A minibinder against a halobacterial output domain-containing protein

The target is a halobacterial output domain-containing protein from Halobacteriales, or possibly one domain of it.

Target sequence: MTASTRVPDEPPIAHISIDDDEAATDALFRAARRAHLDLDEVERLHDQIDAGALDSLLSHHRRSDADGEFTLVADLWDHTFVVRPEAVEVYP

The starting binder has 90 residues: SIRRRNLELFVYLLRRRGVNFRKELVREDPEDEDNTVYVIFAGRFSIEFKLGVLDYPAMLLPYALLVKHHEAAAAEEAAARRGGRRRRHR

Computed backbone of the complex, before any changes:
């Protein structure tokens, strides 16, 4: 069995592109709204994520000359979020 | 290689900080080690990356993210103990 537990095999229920000047946490909120998540009942995002570190990580990899990439998979609001330098996806 | 040494340093720093994590090899590229892919699982997060993206400054960013998550979980646990079931009626 390959390490497929990172990105779910199912299609995402939401996909957004991260705008060039958009904060990572704003992108996560947009993705959550696209997925119709009830944000009034979920944990405050800033309590769970170092927003500054995430922004720096995404900015670093968007500006990098390397063809290297990362994928952050996070369990947020009872859903799986897949975060890449340019996009966020939400899975059931 | 220098990238593998950076990976070993990253793992060492996580362990020193007490972060509970698991590292798995996702894909090995015998012709170009920089294309080898690892994943780090820690709590509610996983980070998959190519070995070639690990330079010393860049690895500090995912380290900071995972340490913050670890510290937030610890703080939440401590707050729950202090805020145990208490009701004051006066």
């Amino acid at each position: 069995m390959t390490a497929s537990t990172r990105v779910p095999d199912e299609p995402p229920i939401a996909h957004i592109s991260i705008d060039d000047d958009e904060a990572a946490t704003d992108a996560l909120f947009r993705a959550a709204r696209r997925a119709h998540l009830d944000l009034d009942e979920v944990e405050r995002l800033h309590d769970q994520i170092d927003a500054g570190a995430l922004d720096s990580l995404l900015s670093h990899h968007r500006r990098s000359d390397a063809d290297g990439e990362f994928t952050l998979v996070a369990d947020l609001w009872d859903h799986t979020f897949v975060v890449r330098p340019e996009a966020v996806e939400v899975y059931p | 290689s220098i990238r593998r040494r950076n990976l070993e340093l990253f793992v060492y720093l996580l362990r020193r900080r007490g972060v509970n994590f698991r590292k798995e090899l996702v894909r090995e590229d015998p012709e170009d080690e920089d294309n080898t892919v690892y994943v780090i699982f820690a709590g509610r997060f996983s980070i998959e990356f190519k070995l070639g993206v690990l330079d010393y400054p860049a690895m500090l960013l995912p380290y900071a993210l995972l340490v913050k998550h670890h510290e937030a979980a610890a703080a939440e646990e401590a707050a729950a103990r202090r805020g145990g079931r208490r009701r004051r009626h006066r």

The site combines an exposed strand edge, T71 to D75, with a neighbouring helical surface running from H46 to H61. The binder pairs its third strand with that edge and lays its second helix across the helical surface.

All structures and changes in binding here are computed, not measured. Each mutant is built on the incumbent, the best design so far, and its edits are discarded unless it takes over. Edits always refer to the binder.

1. F45M changes a third-strand phenylalanine that rests on target I49, L72 and A74. The mutant is predicted to outperform the start by far and becomes the incumbent. M45 keeps only the L72 contact, but binder E24 gains a salt bridge to target R6, and binder A72 and E76 reach target Q48. A flexible side chain may let the partners settle together better than the rigid ring does.

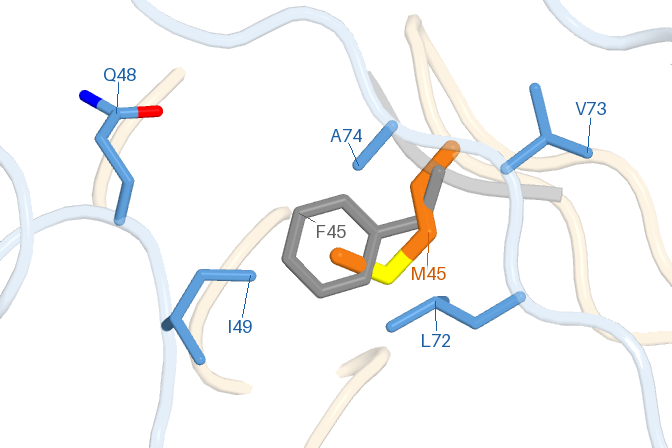
F45M beside target I49, L72 and A74, with the old side chain gray, the new one orange and target residues blue. Each close-up shows one of several predicted models, with close polar atoms joined by dashes; the discussion ignores those that don't recur across predictions.

2. K50P replaces a third-strand lysine lying against target E69. My reading of the prediction is that binding is essentially unchanged. Proline touches target G68 instead, suggesting that the lysine's charge contributes little.

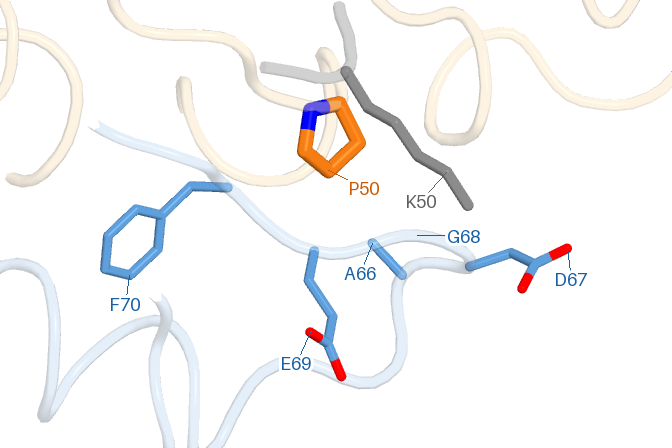
K50P beside the target loop from A66 to F70.

3. F41L and I47E alter a second-strand ring on target T5 and R6 and a third-strand isoleucine on target L72. Together they are predicted to weaken binding greatly. No reliable bound arrangement emerges, so there are no new contacts to read. I suspect the cost of burying a charge against L72, although neither edit is isolated.

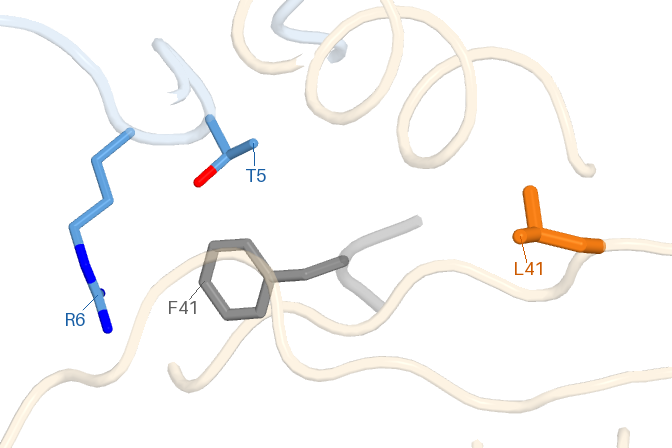
F41L, overlaid on the incumbent's pose, near target T5 and R6.

4. L61I and A72L change helix residues that touch target S56 and L57, and target Q48, respectively. In the model, this pair underperforms the incumbent. I61 keeps its partners and binder L72 adds target D47, but binder K68 loses packing and E76 loses its hydrogen bond to target Q48. Either branching at 61 or bulk at 72 could unseat the helix.

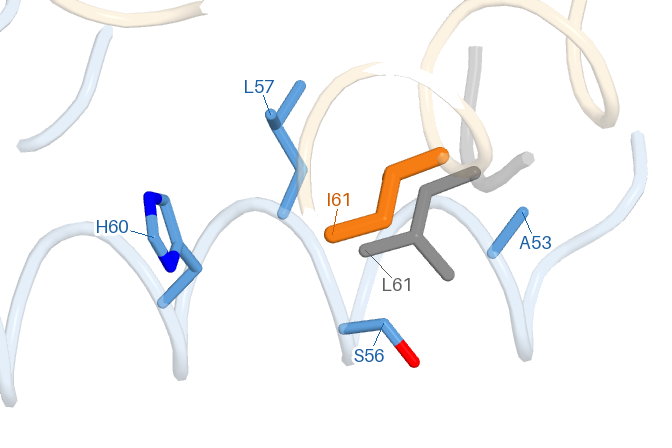
L61I among target A53, S56, L57 and H60.

5. E48N edits a strand residue whose backbone pairs with target T71. I expect about the same binding. Asparagine preserves that hydrogen bond and adds packing on T71, so the backbone probably does the important work.

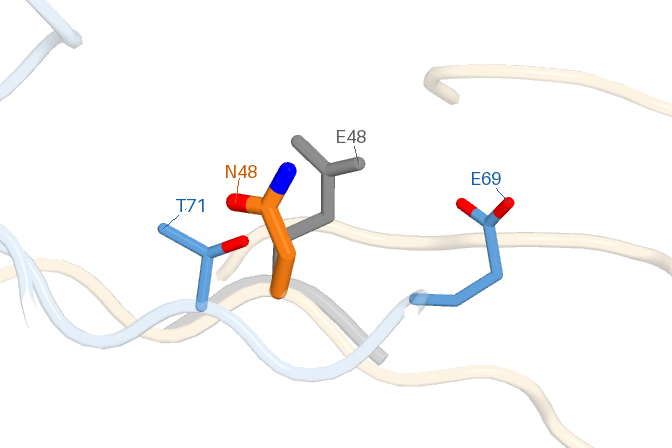
E48N near target E69 and T71.

6. F41Y and K50H change the residues lying on target T5 and R6, and on target E69. They have no appreciable effect on predicted binding. Y41 hydrogen-bonds to R6, and H50 to the E69 backbone. These bonds may merely replace ones made with water.

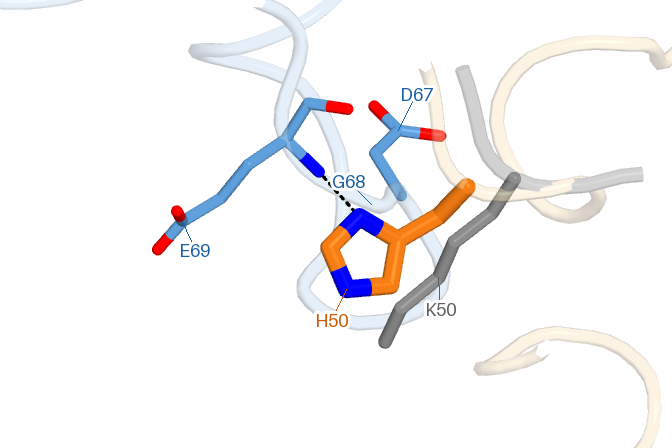
K50H beside target D67, G68 and E69.

7. R44H and K50N replace a loop arginine, backbone-paired with target D75, and the lysine on target E69. The computed result roughly matches the incumbent. H44 retains the pairing, which presumably needs no arginine, while N50 bonds to the backbone of target D67 and E69 without evident benefit.

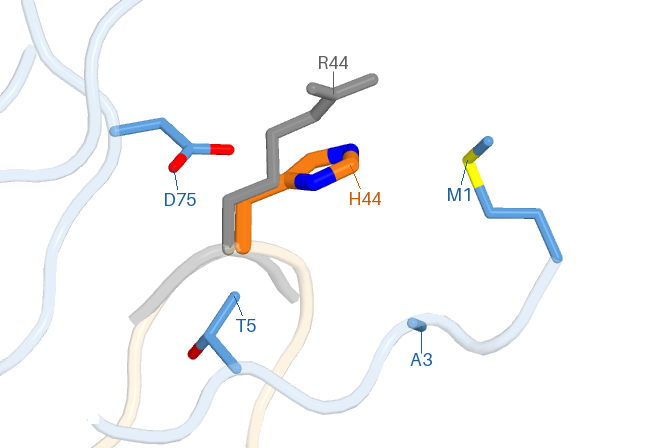
R44H near target M1, A3, T5 and D75.

8. A64Y and L65V alter helix neighbours: the alanine grazes target D50 and A53, while the leucine sits against both and L54. I read the model as showing weaker binding. Y64 still makes little contact, and V65 loses D50. The shorter valine, also a poorer helix former, is a plausible cause, but tyrosine may share the blame.

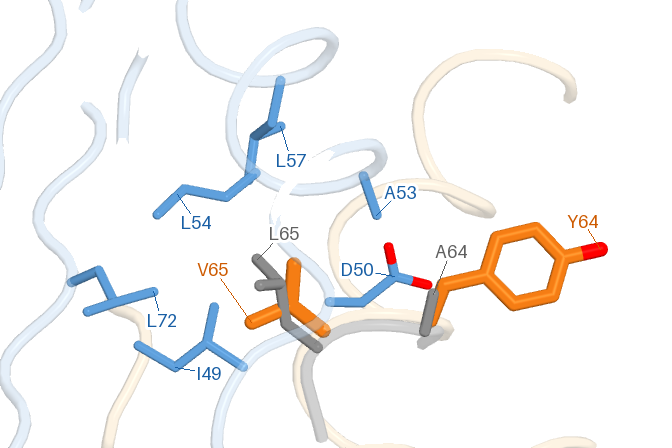
A64Y and L65V facing target D50, A53, L54 and their neighbours.

9. S46W replaces a strand serine that hydrogen-bonds to the backbone of target T5 and pairs with target V73. The edit weakens predicted binding. Tryptophan keeps the pairing and leans on target R6 and V73, but the T5 bond disappears, as does binder R44's backbone bond to target D75. Its bulk probably disturbs that end of the shared sheet.

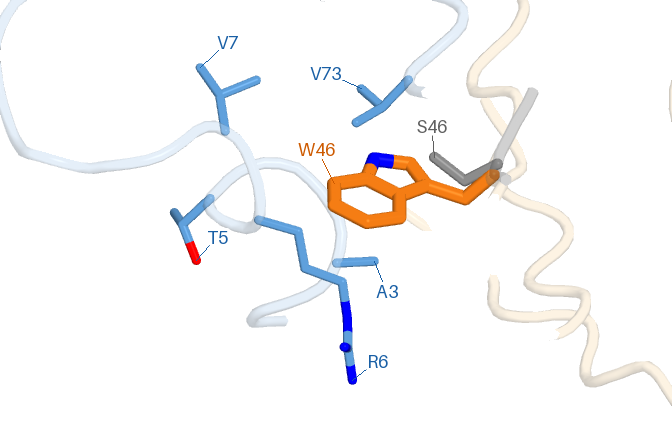
S46W near target T5, R6 and V73.

10. F41D and G43N replace the ring on target T5 and R6 and a loop glycine that skims target A3 and T5. The mutant is modelled as about level with the incumbent. D41 forms a salt bridge with R6, perhaps offsetting the lost ring, while N43 finds no lasting partner.

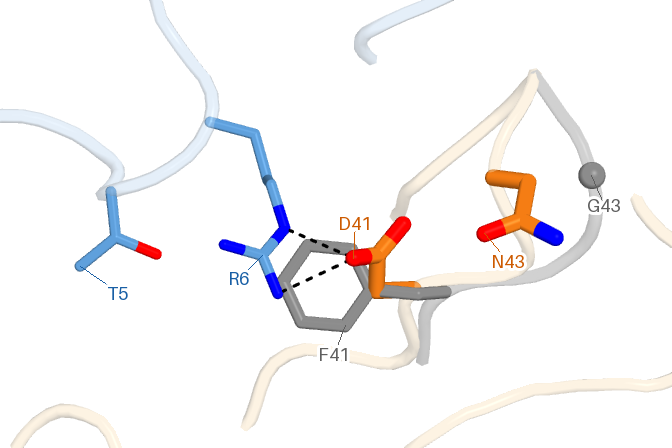
F41D and G43N near target T5 and R6.

11. K50T shortens the lysine against target E69. Going by the prediction, I would call binding unchanged. T50 hydrogen-bonds to the E69 backbone, but extra bonds to this loop again seem to buy little.

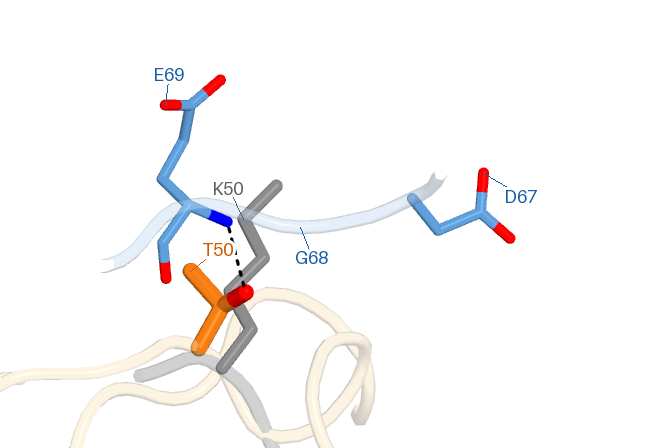
K50T beside target D67, G68 and E69.

12. K68Q neutralizes a helix lysine that bonds to the backbone of target H46 and lies along D47, I49 and D50. It is computed to weaken binding. Glutamine bonds to the H46 and D50 backbones but loses D47, and binder A72 leaves target Q48. Lysine's reach and positive charge probably suit this acidic patch better.

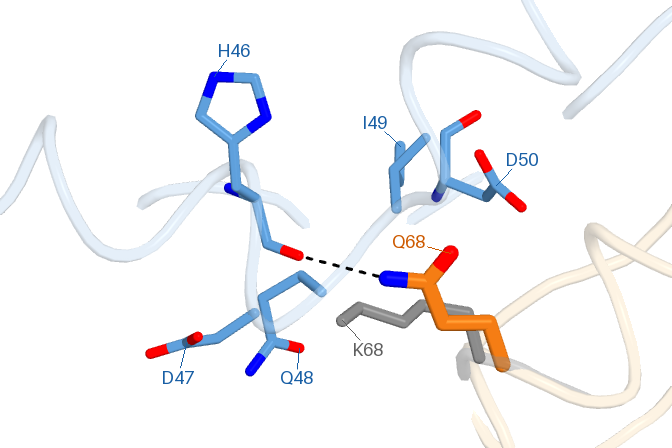
K68Q against target H46 through D50.

13. L65V and A72Q change the leucine on target D50, A53 and L54 and the alanine on target Q48. The pair falls below the incumbent in predicted binding. V65 retains only A53, while Q72 adds target D47. Thinner packing at 65 would fit mutant 8, but crowding at 72 would fit mutant 4, so the cause remains open.

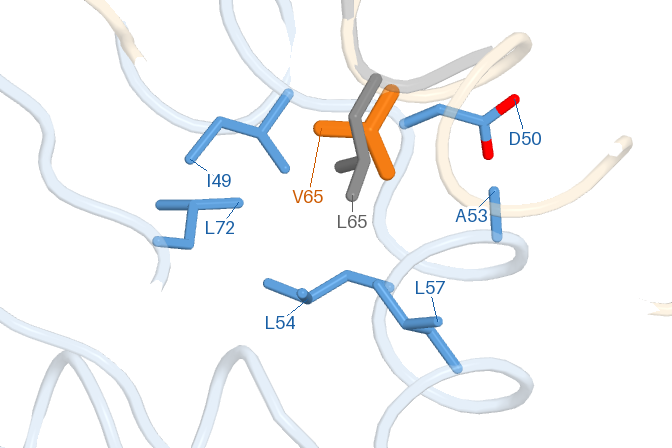
L65V facing target D50, A53, L54 and their neighbours.

14. F41Y, now alone, adds a hydroxyl to the ring on target T5 and R6. My expectation is that binding stays much the same. Tyrosine rests on target S4 and T5, suggesting that this terminal segment accommodates different partners.

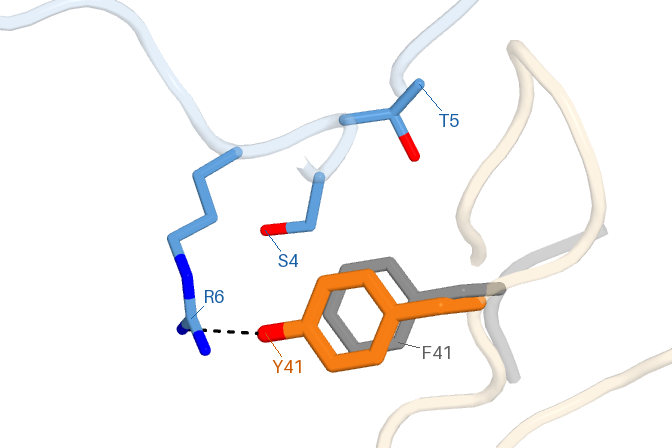
F41Y beside target S4, T5 and R6.

15. P62M replaces a helix proline that scarcely reaches target L57. It improves predicted binding, and the mutant becomes the incumbent. Methionine contacts target L57 and F70, and binder F49 also meets F70. It likely fills a hydrophobic gap, and removing proline may steady the helix too.

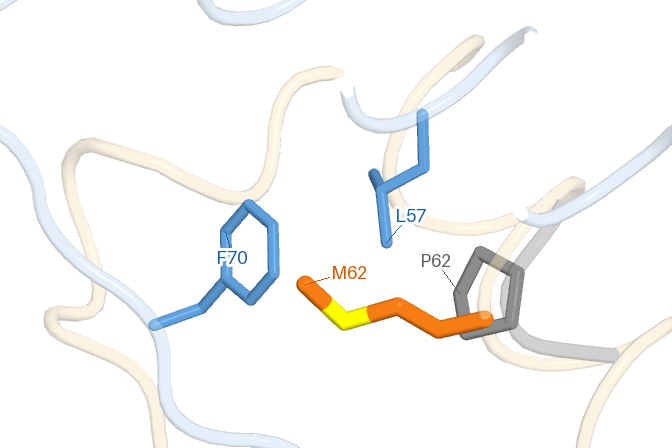
P62M beside target L57 and F70.

16. L65F enlarges the leucine on target D50, A53 and L54. The mutant is predicted to trail the new incumbent. The ring keeps L54 and reaches target I49 and L72, while binder M45 loses its hold on L72. The larger residue seems to crowd out existing packing.

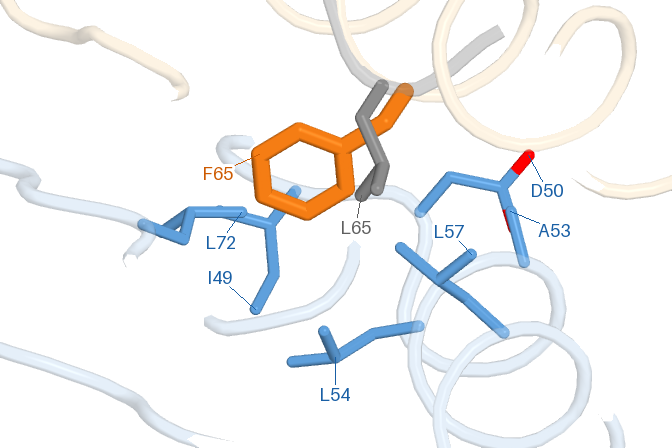
L65F among target I49, L54, L72 and their neighbours.

17. K50P and H69A replace the lysine, now touching target G68 and backbone-paired with E69, and a helix histidine that just brushes target Q48. I take the prediction to mean stronger binding, and both edits are kept. P50 retains only G68, A69 remains marginal, and binder R44 gains a salt bridge to target E43. The edited residues' contacts don't explain the gain. K50P was neutral earlier, which hints at H69A, but the background has changed and H69A is never tested alone.

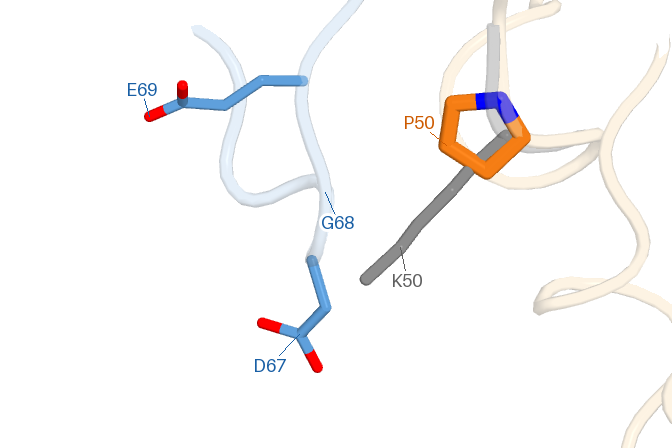
K50P beside target D67, G68 and E69.

The best design is mutant 17, which carries F45M, K50P, P62M and H69A. Its interface is modelled with confidence, and it is predicted to bind far better than the start.

Final sequence: SIRRRNLELFVYLLRRRGVNFRKELVREDPEDEDNTVYVIFAGRMSIEFPLGVLDYPAMLLMYALLVKAHEAAAAEEAAARRGGRRRRHR

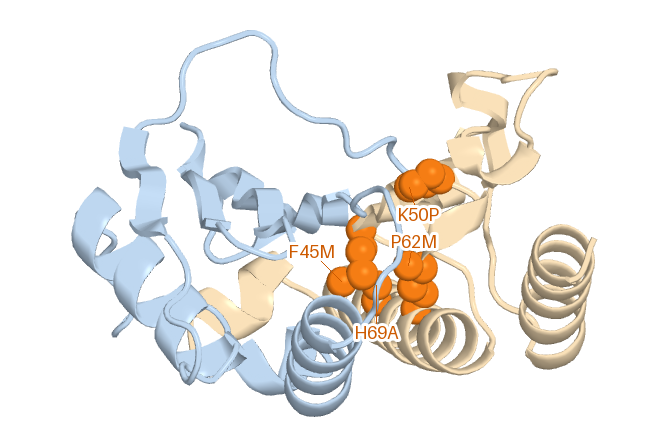
The final complex, with the target pale blue, the binder pale orange and side chains that differ from the start as orange spheres.

The predictions favor a binder that pairs its backbone at 44, 46 and 48 with target D75, V73 and T71, then covers the adjacent hydrophobic surface with closely fitting side chains. That means methionine at 45 against target L72, probably with a hydrophobic residue at 47, methionine at 62 against target L57 and F70, and leucine at 65 against target A53 and L54. Around this core, they favor a small serine at 46, lysine at 68 beside target D47 and D50, and tentatively alanine at 69 and 72.

Binder positions 41, 44, 48 and 50 tolerate substitution, and extra hydrogen bonds from 41 or 50 bring no evident gain. The predictions argue against aromatic bulk at 45, 46 or 65 and against trading the lysine at 68 for glutamine. On the weaker evidence of paired edits, they also discourage a charge at 47, isoleucine at 61 and valine at 65.